The target was the FAD-binding FR-type domain-containing protein from Acidianus.

Target sequence: MDAKILSIDKVGDKLIMKLDTKLNFKPGNTIDVIFDNDKRTFSIASSPFEDFLMFATKIRNSAFKQRLSTLKPGDKLSFEGPFEDEFVIKDSDEYVFITKGIGITPIRSMILYLLKDKPKSKIILFYEPDDDGTILFKEDLEKVAKFEKPSADELRPYQDALFYISGMPTNTKEYAKLALDAGGKTGKIIIEPFSGYP

Starting nanobody (VHH), numbered sequentially along the chain: QVQLQESGGGLVQPGGSLTLSCAASGYTLVLYIVGWFRQAPGKENEGVAAIDGGDGSTTYADSVKGRFTISRDNAKDTVYLRMNSLKPEDTAIYYCASKPISYGRNAPFKYWGQGTQVTVSS

All binding outcomes here were computed from the interfaces of predicted structures, and nothing was measured.

## Design 1: S102I/Y103E/Y111Q

The S102I/Y103E/Y111Q variant's affinity was estimated to be lower than that of the starting nanobody, which remained the template. In CDR3, S102 had hydrogen-bonded to target K90 and the backbone of target I189, whereas I102 offered only packing. E103 gained a salt bridge to target K90, but binder K110 lost its bridges to target D85 and E192, and Q111 gave up a faint contact with target P193. The lost polar contacts may have outweighed the new one.

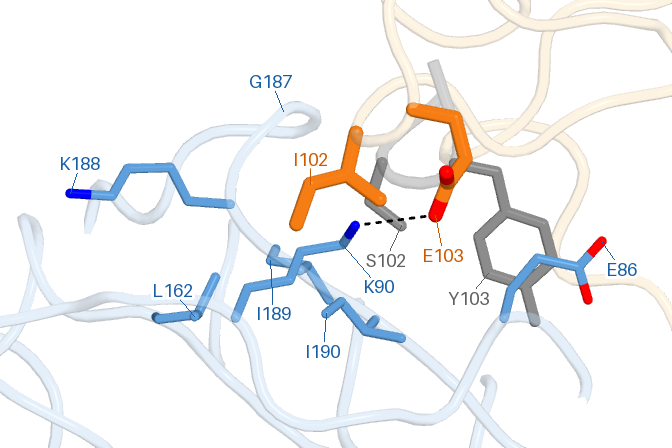
S102I and Y103E beside target E86, K90 and I189, with old side chains in gray, new ones in orange and target residues in blue. Throughout, dashed lines are the polar contacts of just the one model drawn; only those that persist from model to model count as bonds in the text.

## Design 2: V30L/I101N

Once V30L/I101N was in the sequence, predicted affinity was much lower. CDR1 residue L30 rested against target L180, which valine had only grazed. In CDR3, however, I101 had leaned on target T186, and the polar N101 scarcely reached it. That lost packing was a plausible cause, although neither replacement was tried alone.

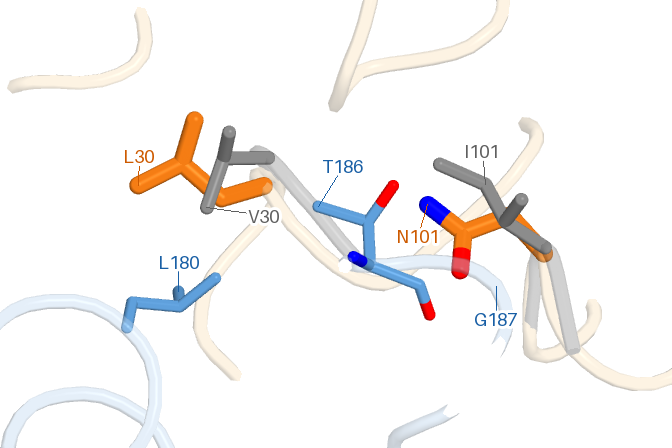
V30L and I101N with target L180, T186 and G187.

## Design 3: Y32F/S102A

Under Y32F/S102A, modelled affinity went up. In CDR1, Y32 had only brushed target I191, while F32, lacking the hydroxyl, settled against this nonpolar strand residue. A102 gave up serine's hydrogen bond to the target I189 backbone but kept its own backbone bond to target K90 and its fit against G187 and I190. Either replacement could have supplied the gain, and both entered the template.

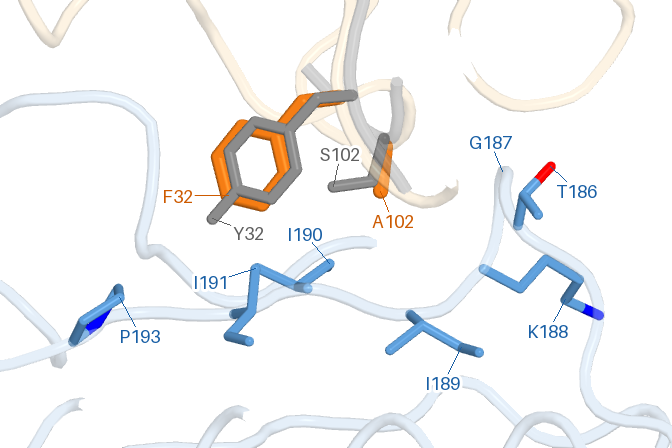
Y32F and S102A along target residues T186 to I191.

## Design 4: P100Q

The P100Q variant was estimated to bind more tightly than the template. Q100, in CDR3, preserved proline's contact with target I191 and added a hydrogen bond to that residue's backbone. Proline cannot donate a hydrogen bond, so glutamine probably suited this strand better, even though binder L31 lost contact with target A176. P100Q was carried forward.

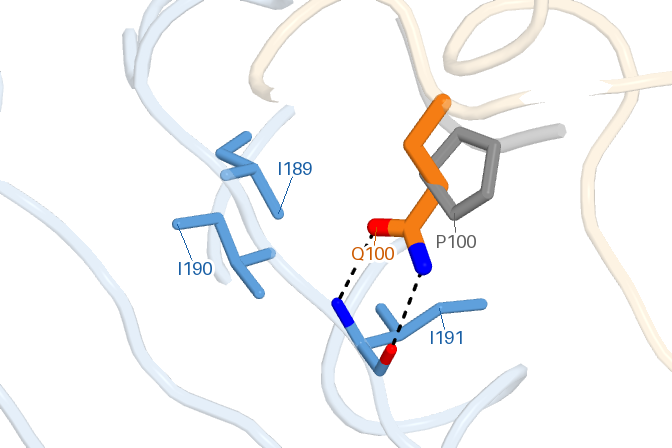
P100Q next to target I189, I190 and I191.

## Design 5: F32H

With F32H in the sequence, affinity was predicted to be lower. F32 had lain against target I191, but H32 made no lasting contact, and a new hydrogen bond from binder Y103 to the target I191 backbone did not compensate. The smaller, more polar ring was likely a poorer partner for isoleucine. The template kept F32.

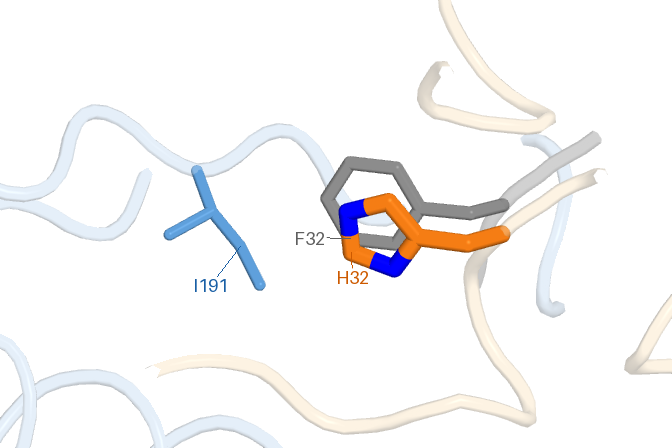
F32H and target I191.

## Design 6: L31V/F32E/A107I

Under L31V/F32E/A107I, computed affinity fell sharply. The shorter V31 touched target I191 but no longer reached L180 on the target helix. E32 lost phenylalanine's contact with target I191, and position 107 stayed at the fringe of target E86. Binder K110 also lost its salt bridge to target E192. Thinning CDR1's hydrophobic surface probably contributed to the drop.

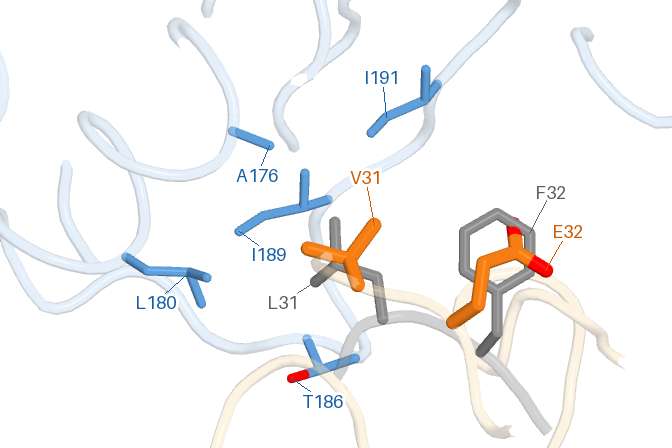
L31V and F32E facing target L180, T186, I189 and I191.

## Design 7: Q100W/I101Q

The Q100W/I101Q variant's affinity was estimated to be far below the template's. W100 retained the hydrogen bond to the target I191 backbone and reached P193, while Q101 added hydrogen bonds to target T186 and G187. These local gains did not explain the result. Framework residues V2 and D77 lost their contacts with target P193 and K173, respectively, perhaps because the nanobody had shifted.

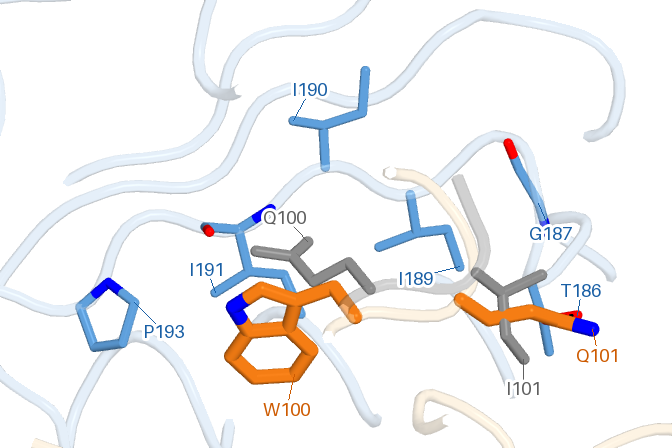
Q100W and I101Q with target T186, G187, I191 and P193.

## Design 8: I101K/A102E/K110R

Once I101K/A102E/K110R was introduced, expected affinity was much lower. K101 stayed on target T186 and added a hydrogen bond, and E102 exchanged alanine's backbone bond to target K90 for a salt bridge. R110 kept the bridge to target D85 but not the one to E192. The cost of stripping water from charged groups at formerly nonpolar positions may have exceeded what the new bonds returned.

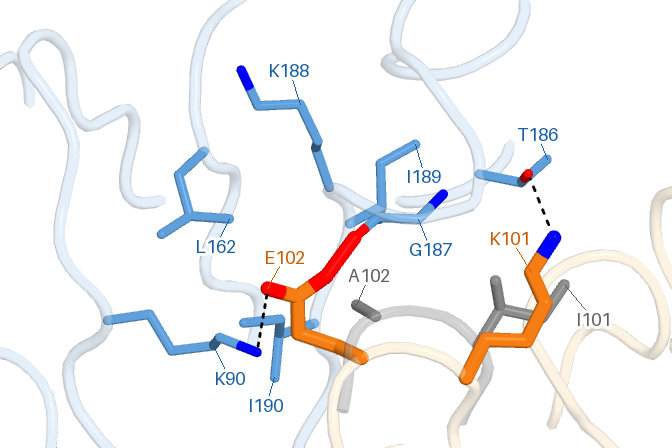
I101K and A102E near target K90, T186 and I190.

## Design 9: T28L/G53A/Y103L

Under T28L/G53A/Y103L, predicted affinity rose. T28 had hardly met the target helix, whereas L28 lay across its K173, A176 and K177, where alanine and the lysine stems offer nonpolar surface. L103 kept tyrosine's contacts with target E86 and I190 but not F87, and binder K110 gained a salt bridge to target E86. Position 53 in CDR2 had no stable contact before or after. The helix packing was a likely contributor, though not isolated, and all three replacements joined the template.

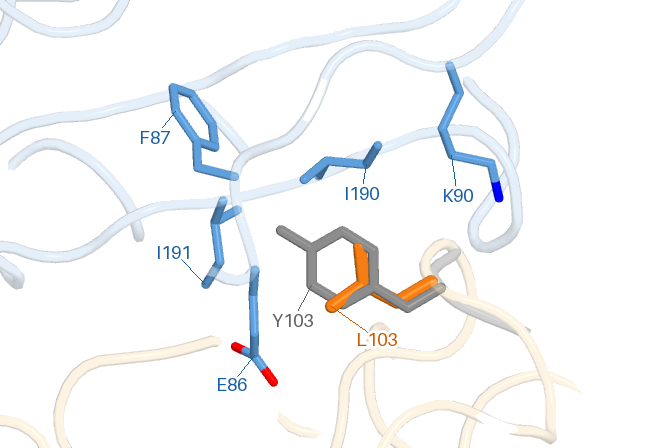
Y103L among target E86, F87, K90 and I190.

## Design 10: G26Q/F32Y/P108D

The G26Q/F32Y/P108D variant's estimated affinity was lower than the template's. Positions 26 and 108 remained marginal, and restoring tyrosine at 32 loosened the contact with target I191. D108 put a negative charge near target E86, and binder K110 lost its salt bridges to target E86 and E192. Either the weaker packing or the disturbed charge pairing could have been responsible.

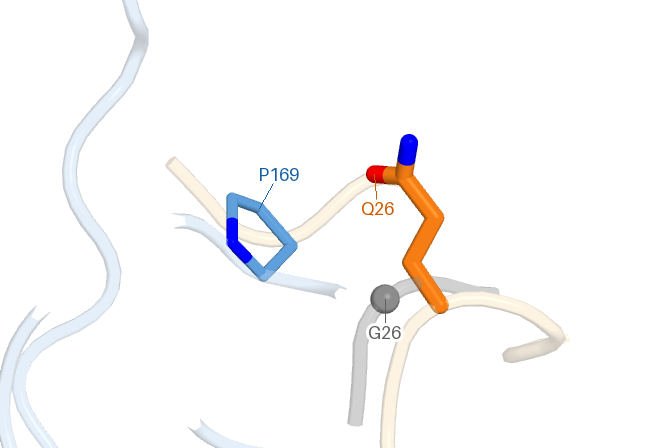
G26Q near target P169.

## Design 11: L28F/Q100F/L103Y

With L28F/Q100F/L103Y in place, modelled affinity was lower. F28 touched target K173 and K177 but missed A176, which leucine had reached. F100 lost the hydrogen bond to the target I191 backbone, although Y103 formed one there. Binder L31 and F32 came away from target I189 and I191, respectively, suggesting that the added rings disturbed the neighboring fit.

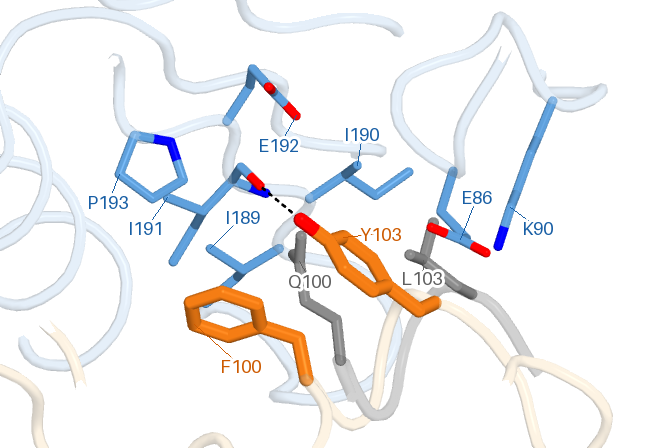
Q100F and L103Y with target E86, I190 and I191.

## Design 12: G26V/Y27Q/G54N

Under G26V/Y27Q/G54N, computed affinity went down. V26 and N54 made firmer contact than the glycines had with target P169 and T186, respectively, and Q27 stayed peripheral, as tyrosine had been. Meanwhile, binder K110 lost its salt bridge to target E86, and binder V2 left target P193. The gains at the rim apparently did not repay these losses.

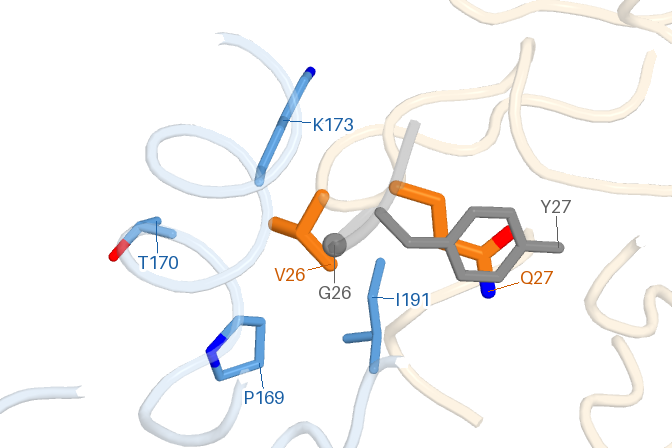
G26V and Y27Q near target P169, K173 and I191.

## Design 13: F32D/A102S

The F32D/A102S variant was estimated to bind more weakly than the template. S102 recovered its hydrogen bond to the target I189 backbone, but D32 had no persistent contact in place of phenylalanine's with target I191. Binder Y27 and L31 now touched I191, yet they did not appear to substitute for a nonpolar ring at 32.

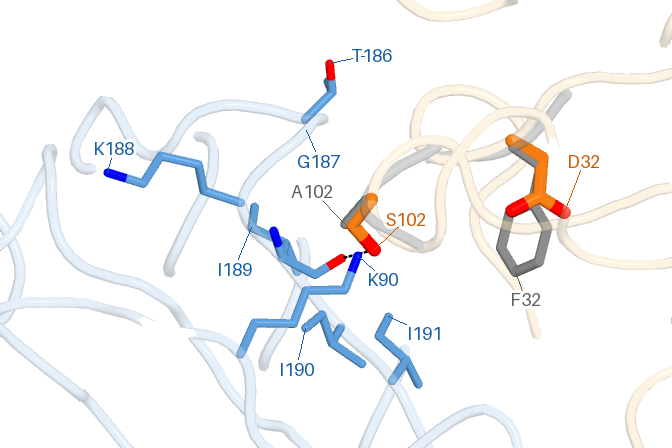
F32D and A102S with target K90, G187, I189 and I191.

## Design 14: Y27N/L31N

Once Y27N/L31N was in the sequence, predicted affinity was far lower. Position 27 made only glancing contacts either way. L31 had spanned target L180, T186 and I189, whereas N31 met only I191, from which binder F32 withdrew. Asparagine is close to leucine in size, so its polarity was the likelier mismatch with this largely hydrophobic patch.

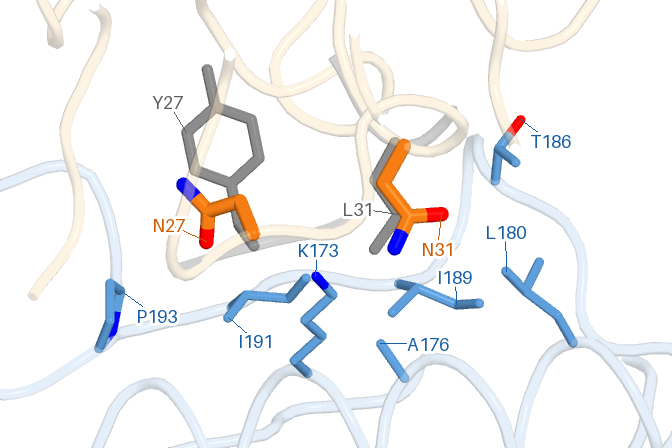
Y27N and L31N facing target K173, L180, T186, I189 and I191.

## Design 15: L31F/A102Q

Under L31F/A102Q, expected affinity dropped steeply. F31 kept leucine's partners and added target A176 and I191, and Q102 added a hydrogen bond to target K90. However, binder L28 and F32 lost those same A176 and I191 contacts, and binder D77 lost its salt bridge to target K173. The larger side chains may have displaced well-seated neighbors.

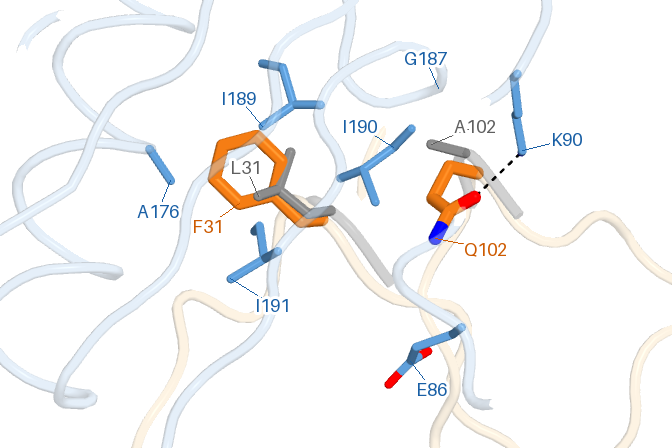
L31F and A102Q with target K90, A176, I189 and I191.

## Design 16: G104D

The G104D variant's affinity was estimated to be close to that of the template. Neither glycine nor aspartate at this CDR3 position engaged the target consistently, which probably explained the tolerance. Binder Q100 gained a hydrogen bond to target E86 without evident benefit, and the template kept G104.

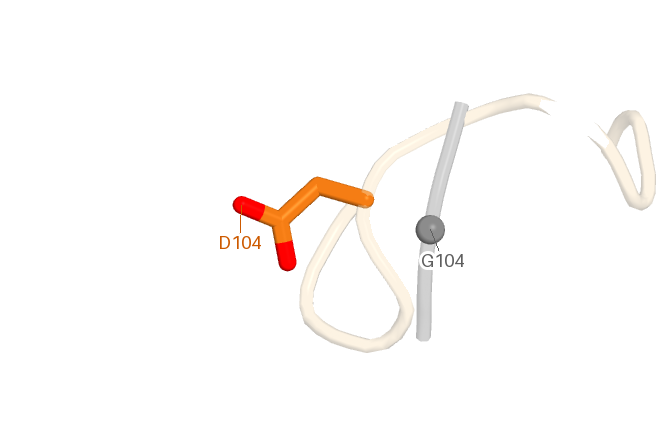
G104D, with no target residue near enough to be shown.

## Design 17: A102K/L103I/Y111T

With A102K/L103I/Y111T in the sequence, modelled affinity was much lower. K102 lost alanine's backbone bond to target K90 and its contacts with G187 and K188. I103 let go of target I190, T111 no longer grazed target P193, and binder K110 lost its bridges to target E86 and E192. A long, positive side chain near the target's lysines may have helped unseat CDR3.

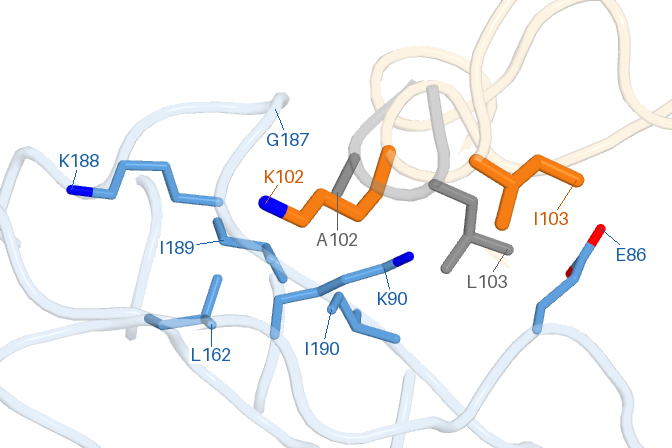
A102K and L103I beside target E86, K90, K188 and I190.

## Design 18: A102Y

Under A102Y, predicted affinity went down. Y102 preserved alanine's contacts, added packing against target K90 and I189, and hydrogen-bonded to target Y164 and the V88 backbone. The contacts did not account for the decline, though crowding at a site suited to a small residue was one possibility.

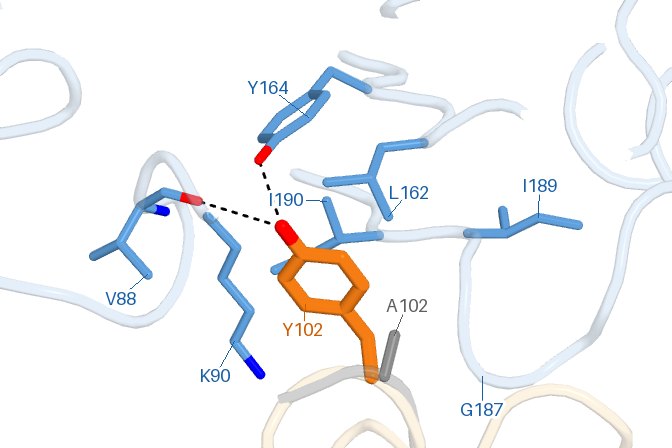
A102Y among target V88, K90, Y164, I189 and I190.

## The resulting nanobody

The best design overall was design 9, carrying T28L/Y32F/G53A/P100Q/S102A/Y103L. It was predicted to bind far better than the starting nanobody, and its interface was modelled with confidence.

Final sequence: QVQLQESGGGLVQPGGSLTLSCAASGYLLVLFIVGWFRQAPGKENEGVAAIDAGDGSTTYADSVKGRFTISRDNAKDTVYLRMNSLKPEDTAIYYCASKQIALGRNAPFKYWGQGTQVTVSS

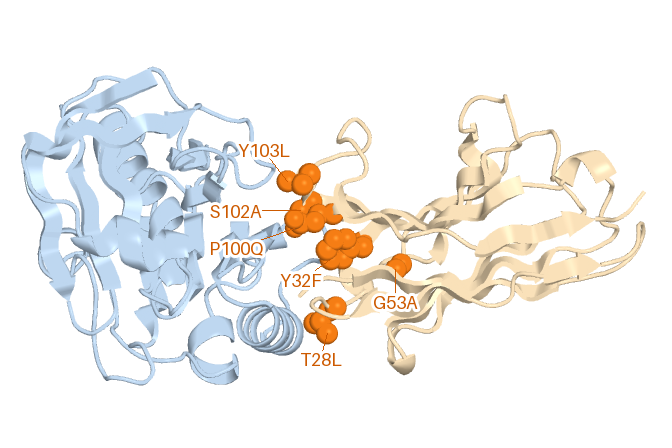
The final complex, with the target in pale blue, the binder in pale orange and side chains that differ from the start as orange spheres.

## What the target wanted from a binder

In CDR1, the predictions favored nonpolar side chains of the appropriate size: leucine at 28 against target K173, A176 and K177, leucine at 31 against target L180, T186 and I189, and phenylalanine at 32 against target I191.

In CDR3, they favored glutamine at 100 to hydrogen-bond with the target I191 backbone, isoleucine at 101 on target T186, a small alanine at 102 with its backbone bonded to target K90, and leucine at 103 against target E86 and I190. Salt bridges flanked this core, from binder K110 to target D85, E86 and E192 and from binder D77 to target K173. Single replacements supported the choices at 32, 100 and 102, while the rest were inferred from contacts and combined replacements.

The predictions argued against polar or charged residues at binder positions 31, 32 and 101, resizing L31, aromatic rings at 100 and large side chains at 102. Added contacts often accompanied weaker predicted binding, particularly when existing CDR1 packing or salt bridges were lost in exchange.